# Fitting a minibinder to a MerR-type helix-turn-helix protein

How can a small protein grip a surface where tyrosine rings lie among arginines and lysines? The rings offer flat faces for packing, but the neighbouring charges are costly to take out of water. This is the problem posed by the target, a bacterial HTH merR-type domain-containing protein.

Target sequence: MTIGKFSKITAISTYTLRYYEKKGLIHVNRDSAGRRDYCESDMEWVKFIQRLKETGMLLRDNRHYSELRYEGDATMGERMELLVFHRKSVVEEKKRWDEYLKNLDGKIAFYRDNIQ

Starting binder, 83 residues: MTFEERIRAAVARLNARGVRIVPEFLEDDGEPLVGFEIENRGAAAAPLVEGRSETASFRFRRRLYTITLRPNGDLVLRIEPLQ

A model of the two together, with the target as the first chain:
């Protein structure tokens, strides 16, 4: 499918999709006219790397994971280890959100107790 | 001002809030392409007080460019025609 159709289905801008390709996060086939030709497996892949990015994975780590994925099944163990390492960052971020929620609850309780 | 200069000026306005956004200028099939990375994602962690999206916009060649920093740290470039 074209970049335009892929962009609409994934809700990822064509600018972002081209940037991901230039950074090596996705490898995109070209048709005989030289146009980008996305497939269904590209959709699952791009959504996954977007989640890694959203949870704080640095671009170079995400690129390293992507390189390993494109090398094939022999790198599955290495890919798992990268995700295990990233999980630690996600756990730390979750703890920060828990603390922010606790602080917010305290502020709400203060206002509730001091309203007329 | 060039497109790159306008991008850097918009990024500077967002970076004044303590985030370190770095633009990257690329080419794709002969067309200019810009991407964004945040170098200090952990240092920008005060989302409940500043948990809104932050934007910076500029006009270039009859289009409105809007860079949005989402609370989750994602950066989005939106391009809209002015006319």
């Amino acid at each position: 499918m074209t970049i335009g159709k892929f962009s609409k289905i994934t809700a990822i801008s064509t600018y972002t999709l081209r940037y991901y390709e230039k950074k090596g996060l996705i490898h995109v086939n070209r048709d005989s006219a030289g146009r980008r030709d996305y497939c269904e497996s590209d959709m699952e892949w791009v959504k996954f790397i977007q989640r890694l990015k959203e949870t704080g994975m640095l671009l170079r780590d995400n690129r390293h994971y992507s390189e390993l994925r494109y090398e094939g099944d022999a790198t599955m163990g290495e890919r798992m280890e990268l995700l295990v390492f990233h999980r630690k960052s996600v756990v730390e971020e979750k703890k920060r959100w828990d603390e922010y929620l606790k602080n917010l609850d305290g502020k709400i309780a203060f206002y509730r107790d001091n309203i007329q | 001002m060039t497109f790159e200069e306008r991008i850097r000026a918009a990024v500077a306005r967002l970076n004044a809030r303590g985030v370190r956004i770095v633009p990257e200028f690329l080419e794709d099939d002969g067309e200019p392409l810009v991407g964004f990375e945040i170098e200090n994602r952990g240092a920008a962690a005060a989302p409940l007080v500043e948990g809104r999206s932050e934007t910076a916009s500029f006009r270039f060649r009859r289009r409105l460019y809007t860079i949005t920093l989402r609370p989750n740290g994602d950066l989005v470039l939106r391009i809209e025609p002015l006319q």

Every structure described here, and every gain, loss or lack of change, is estimated by computation rather than measured. Each set of edits is made to the binder, in the best design so far.

## Arg63Lys, Asp74Asn and Ile79Val

What do three conservative edits accomplish?

Together they are predicted to be neutral. Binder Asn74 replaces a like-charge encounter with target Glu54 with a hydrogen bond to its backbone. Binder Val79 still meets target Tyr15, and position 63 has no lasting contact. The pose shifts, however, and binder Asp29 loses its salt bridges to target Arg30 and Arg36, so gains and losses may cancel. The starting design stays.

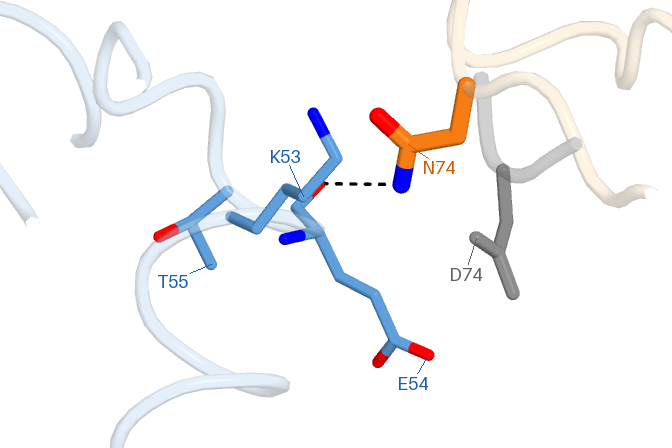
Asp74Asn near target Lys53, Glu54 and Thr55, with the old side chain gray, the new one orange and target residues blue. The close-ups each come from a single predicted structure, whose polar contacts are dashed; the text goes by what most predictions agree on, which may be fewer bonds.

## Asp28Val and Phe36Tyr

What if an acid on the first strand turns hydrophobic while a ring gains a hydroxyl?

The pair is predicted to impair binding. Binder Asp28 forms salt bridges with target Arg18, Lys22 and Arg36, which valine cannot do, while binder Phe36 only grazes target Tyr19 and Lys53. The variant cannot be placed reliably, so blaming the lost charge is an inference.

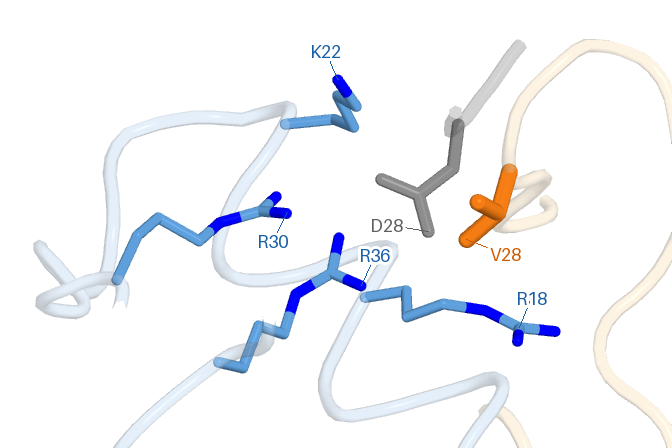
Asp28Val, laid onto the earlier pose, with target Arg18, Lys22, Arg30 and Arg36.

## Asp28Asn and Gly35Ala

How does a similarly sized amide fare, alongside an added methyl group?

This design is predicted to be deleterious. Asparagine keeps roughly the shape of binder Asp28 without its charge, and alanine enlarges binder Gly35, which brushes target Tyr19. With no dependable pose, either edit could be responsible.

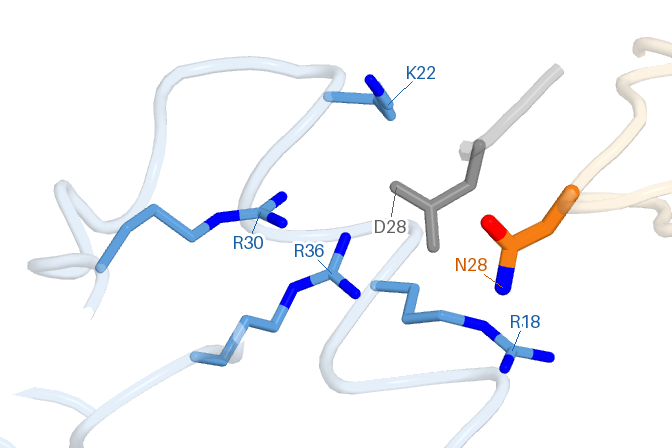
Asp28Asn, overlaid on the earlier pose, with target Arg18, Lys22, Arg30 and Arg36.

## Leu26Asn and Leu48Met

What follows from replacing two leucines?

Binding is predicted to be impaired. Binder Leu26 rests against target Tyr19, whereas binder Leu48 sits in a loop without persistent target contact. A polar asparagine probably covers the ring less well, although the new arrangement is uncertain.

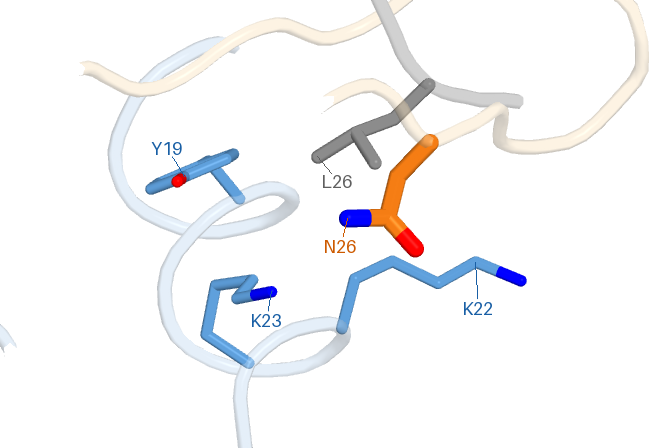
Leu26Asn beside target Tyr19, Lys22 and Lys23.

## Gly35Val and Asn72Arg

What happens when two marginal positions grow?

The edits are predicted to be deleterious. Arginine might in principle pair with target Glu54, which binder loop residue Asn72 skims, but no trustworthy pose emerges to show this. Valine may crowd target Tyr19 where the binder's glycine leaves room.

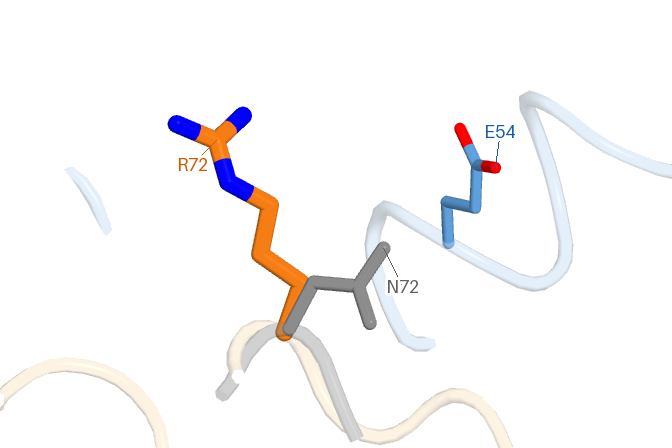
Asn72Arg, laid onto the earlier pose, near target Glu54.

## Asp28Gln and Ala46Met

How does a longer amide do when paired with a methionine on the third strand?

The combination is predicted to impair binding. Glutamine can form hydrogen bonds but cannot reproduce the salt bridges of binder Asp28. Binder Ala46 hardly reaches target Tyr100, and the model is too uncertain to say what methionine does there.

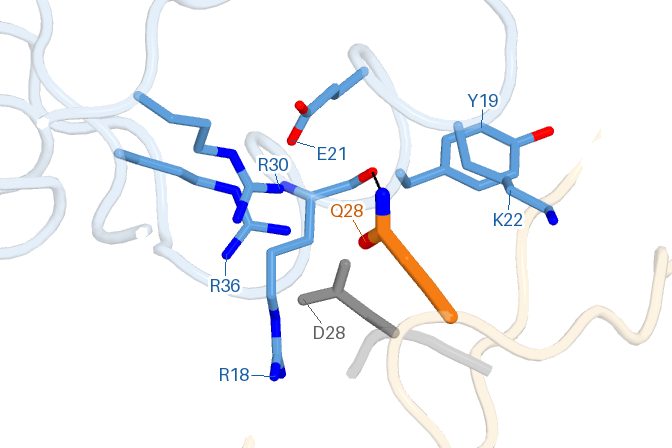
Asp28Gln among target Arg18, Tyr19, Glu21, Lys22, Arg30 and Arg36.

## Gly35Asp and Asn72Ala

What if the glycine becomes an acid and the loop asparagine shrinks?

The predicted effect is deleterious, and the binding geometry is unresolved. Aspartate brings bulk and charge beside target Tyr19. Designs with alanine, valine and aspartate here all fall behind, suggesting limited room, though each carries a second edit.

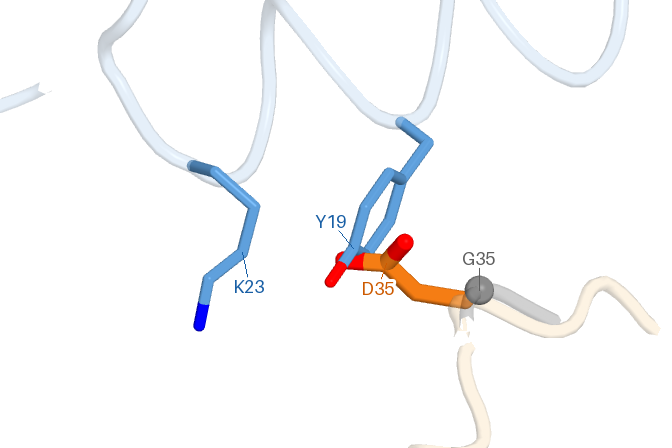
Gly35Asp, overlaid on the earlier pose, with target Tyr19 and Lys23.

## Asp28Phe and Leu48Phe

What do two new aromatic rings bring?

They are predicted to impair binding. A ring could lie along the target's arginine and lysine side chains, but it cannot balance their charge as binder Asp28 does. Binder Leu48 has no stable contact to lose, and neither new ring can be located with confidence.

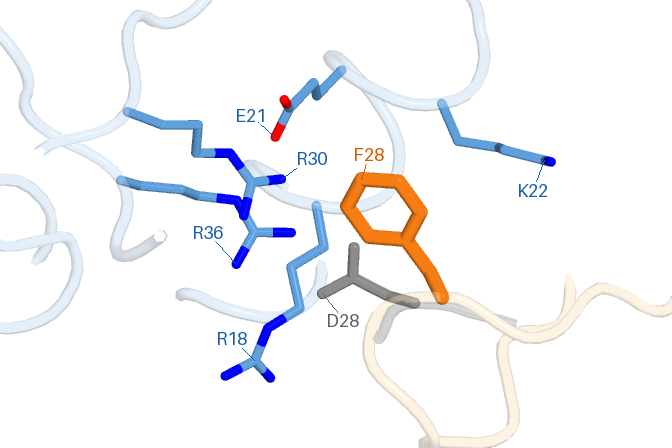
Asp28Phe with target Arg18, Glu21, Lys22, Arg30 and Arg36.

## Asp28Ser and Leu33Met

What about a small hydroxyl side chain together with a flexible hydrophobic one?

This pair is predicted to be deleterious. Serine gives up the salt bridges of binder Asp28, and methionine may disturb the fit of binder Leu33 against target Tyr15 and Arg18. No reliable pose separates these explanations. The starting design remains the best design so far.

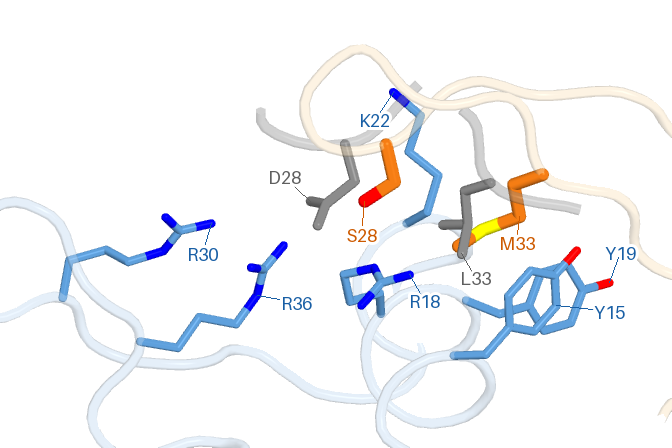
Leu33Met and Asp28Ser with target Tyr15, Arg18, Tyr19, Lys22, Arg30 and Arg36.

## Glu24Asp and Leu33Phe

What comes of shortening an acid and turning a leucine aromatic?

The edits are predicted to improve binding, and both are carried forward. On the binder's second strand, Phe33 keeps leucine's contacts with target Tyr15 and Arg18 and also reaches Tyr19, plausibly because its ring is broader. Binder Asp24 retains the hydrogen bond to target Tyr19 and the salt bridge to Lys23, while its packing moves from the lysine to the tyrosine. Binder Glu37 also gains a salt bridge to target Lys23. Neither edit can be credited alone.

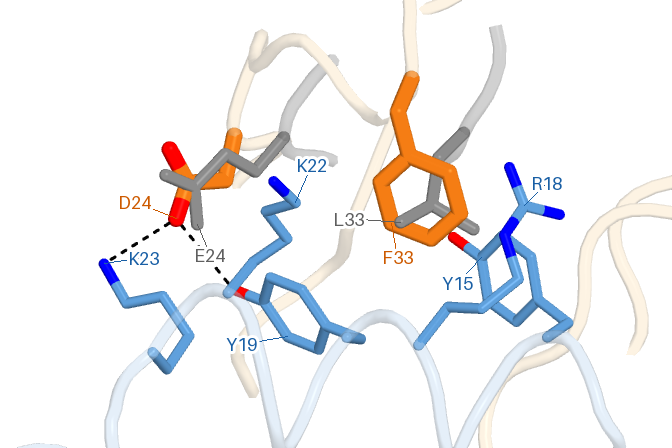
Leu33Phe and Glu24Asp with target Tyr15, Arg18, Tyr19, Lys22 and Lys23.

## Gly42Tyr and Asp74Trp

How do large aromatics on the third and sixth strands fare?

They are predicted to be deleterious. Binder Tyr42 lies against target Glu93, which glycine scarcely reaches, and binder Trp74 against target Lys53 and Glu54. In the best design so far, however, binder Asp74 hydrogen-bonds to target Gln50 and forms a salt bridge with Lys53. The new packing apparently does not repay that loss.

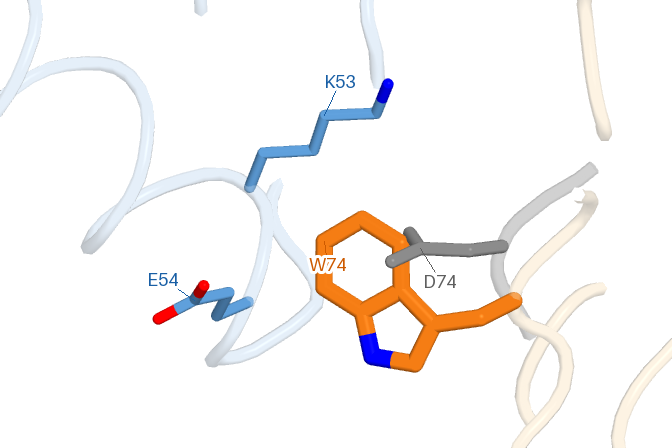
Asp74Trp near target Lys53 and Glu54, with the old binder laid onto the new pose.

## Asp24Tyr and Asn72Trp

What if rings replace a first-strand acid and a loop amide?

Binding is predicted to be severely impaired, and no credible pose results. Tyrosine cannot keep the salt bridge from binder Asp24 to target Lys23 and may disrupt the hydrogen bond to Tyr19. Tryptophan's bulk near target Glu54 could also contribute.

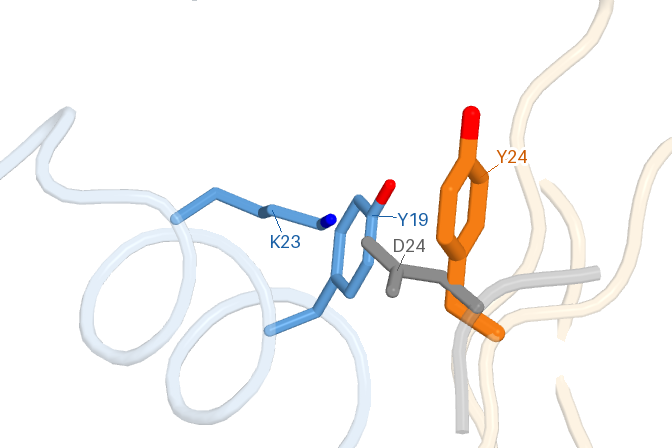
Asp24Tyr beside target Tyr19 and Lys23.

## Asp24Asn and Asp28Gln

What happens when two acids become amides?

The change is predicted to be strongly deleterious. Both side chains stay polar but lose the charges that pair with target Lys23 and with target Arg18, Lys22 and Arg36. The variant's placement is uncertain, yet the result suggests that polarity alone is insufficient along this strand.

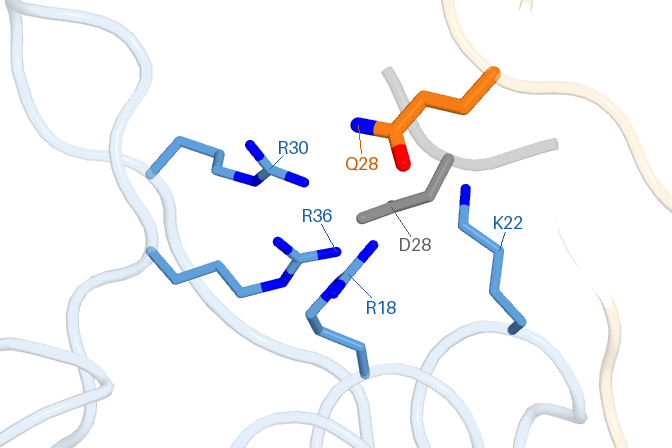
Asp28Gln, laid onto the earlier pose, with target Arg18, Lys22, Arg30 and Arg36.

## Asn40Asp and Arg70Leu

What is the effect of adding an acid and removing a base?

It is predicted to be beneficial, and both edits are kept. Their own contacts do not explain why: binder position 40 only grazes target Leu58 before and after, and binder position 70 has no steady partner. Elsewhere, hydrogen bonds appear from the binder's Phe36 backbone, Asn72 and Asp74 to target Tyr19, Gln50 and Tyr20, respectively. A more negative binder may also suit this basic surface.

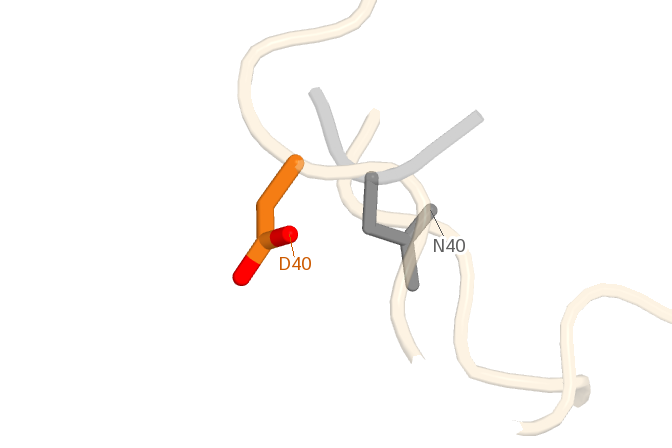
Asn40Asp, with no target residue close enough to be drawn.

## Asp24Glu, Ala43Met and Glu50Asp

What results when two acids change length and an alanine becomes methionine?

This design is predicted to improve binding greatly and becomes the best design so far. The pose shifts: where binder Ala43 merely brushes target Arg96, Met43 nestles among target Tyr19, Tyr20, Lys23, Leu25 and Leu59. A flexible, nonpolar chain seems well suited to this largely hydrophobic cluster, though no design isolates its effect.

The binder's restored Glu24 still bonds to target Tyr19 and Lys23, and binder position 50 still lacks a lasting contact. Binder Glu31 gains a hydrogen bond to target Tyr15, while the backbones of binder Val34 and Phe36 lose theirs to target Tyr15 and Tyr19.

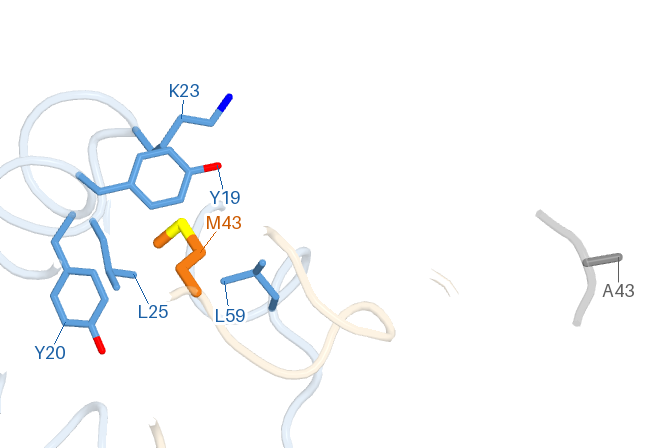
Ala43Met among target Tyr19, Tyr20, Lys23, Leu25 and Leu59, with the old binder laid onto the new pose.

## Phe36Tyr and Glu37Leu

What if the second strand gains a hydroxyl and trades an acid for leucine?

The pair is predicted to impair binding and is not kept. Binder position 36 stays at the fringe of target Tyr19. Binder Leu37 preserves glutamate's contact with target Leu59 but forfeits its salt bridges to target Lys23 and Arg63, a likely cost. Binder Asp40 also loses its hydrogen bond to the backbone of target Arg60, and new bonds from binder Arg41 to target Lys53 and Gly56 seem not to compensate.

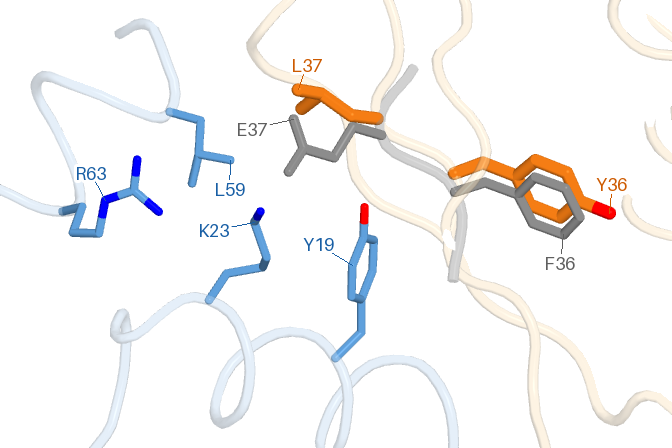
Glu37Leu and Phe36Tyr with target Tyr19, Lys23, Leu59 and Arg63.

## The resulting design

The best design overall carries Leu33Phe, Asn40Asp, Ala43Met, Glu50Asp and Arg70Leu, with position 24 back at glutamate. It is predicted to bind far better than the start, through a confidently modelled interface.

Final sequence: MTFEERIRAAVARLNARGVRIVPEFLEDDGEPFVGFEIEDRGMAAAPLVDGRSETASFRFRRRLYTITLLPNGDLVLRIEPLQ

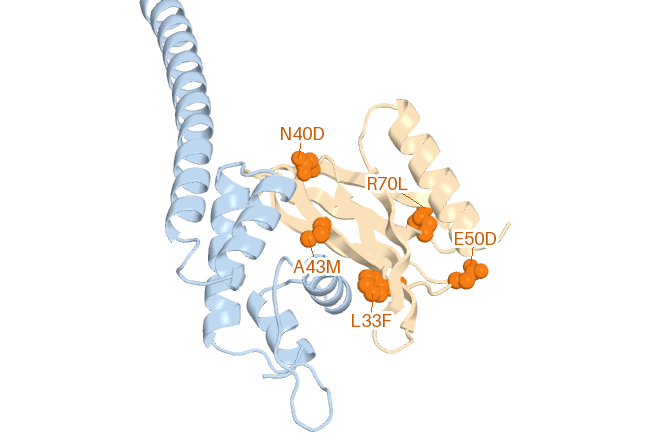
The whole final complex, with the target pale blue, the binder pale orange and side chains that differ from the start as orange spheres.

What does this target want from a binder?

The predictions favor acids arranged around a hydrophobic centre. Binder Asp28 pairs with target Arg18, Lys22 and Arg36, and either acid at binder position 24 links target Tyr19 and Lys23. Binder Glu37 meets target Lys23 and Arg63, while binder Asp29, Glu31 and Asp40 engage target Arg30, Arg18 and Arg60, respectively. At the centre, the binder's nonpolar Leu26, aromatic Phe33 and flexible Met43 gather around target Tyr19.

The predictions disfavor designs that remove the charge at binder positions 24, 28 or 37, make position 26 polar, enlarge Gly35, or put bulky rings at positions 42 and 74. Since these edits all come in combinations, the firmest guidance is the most repeated pattern: keep a carboxylate at binder position 28, facing the target's cluster of positive charge.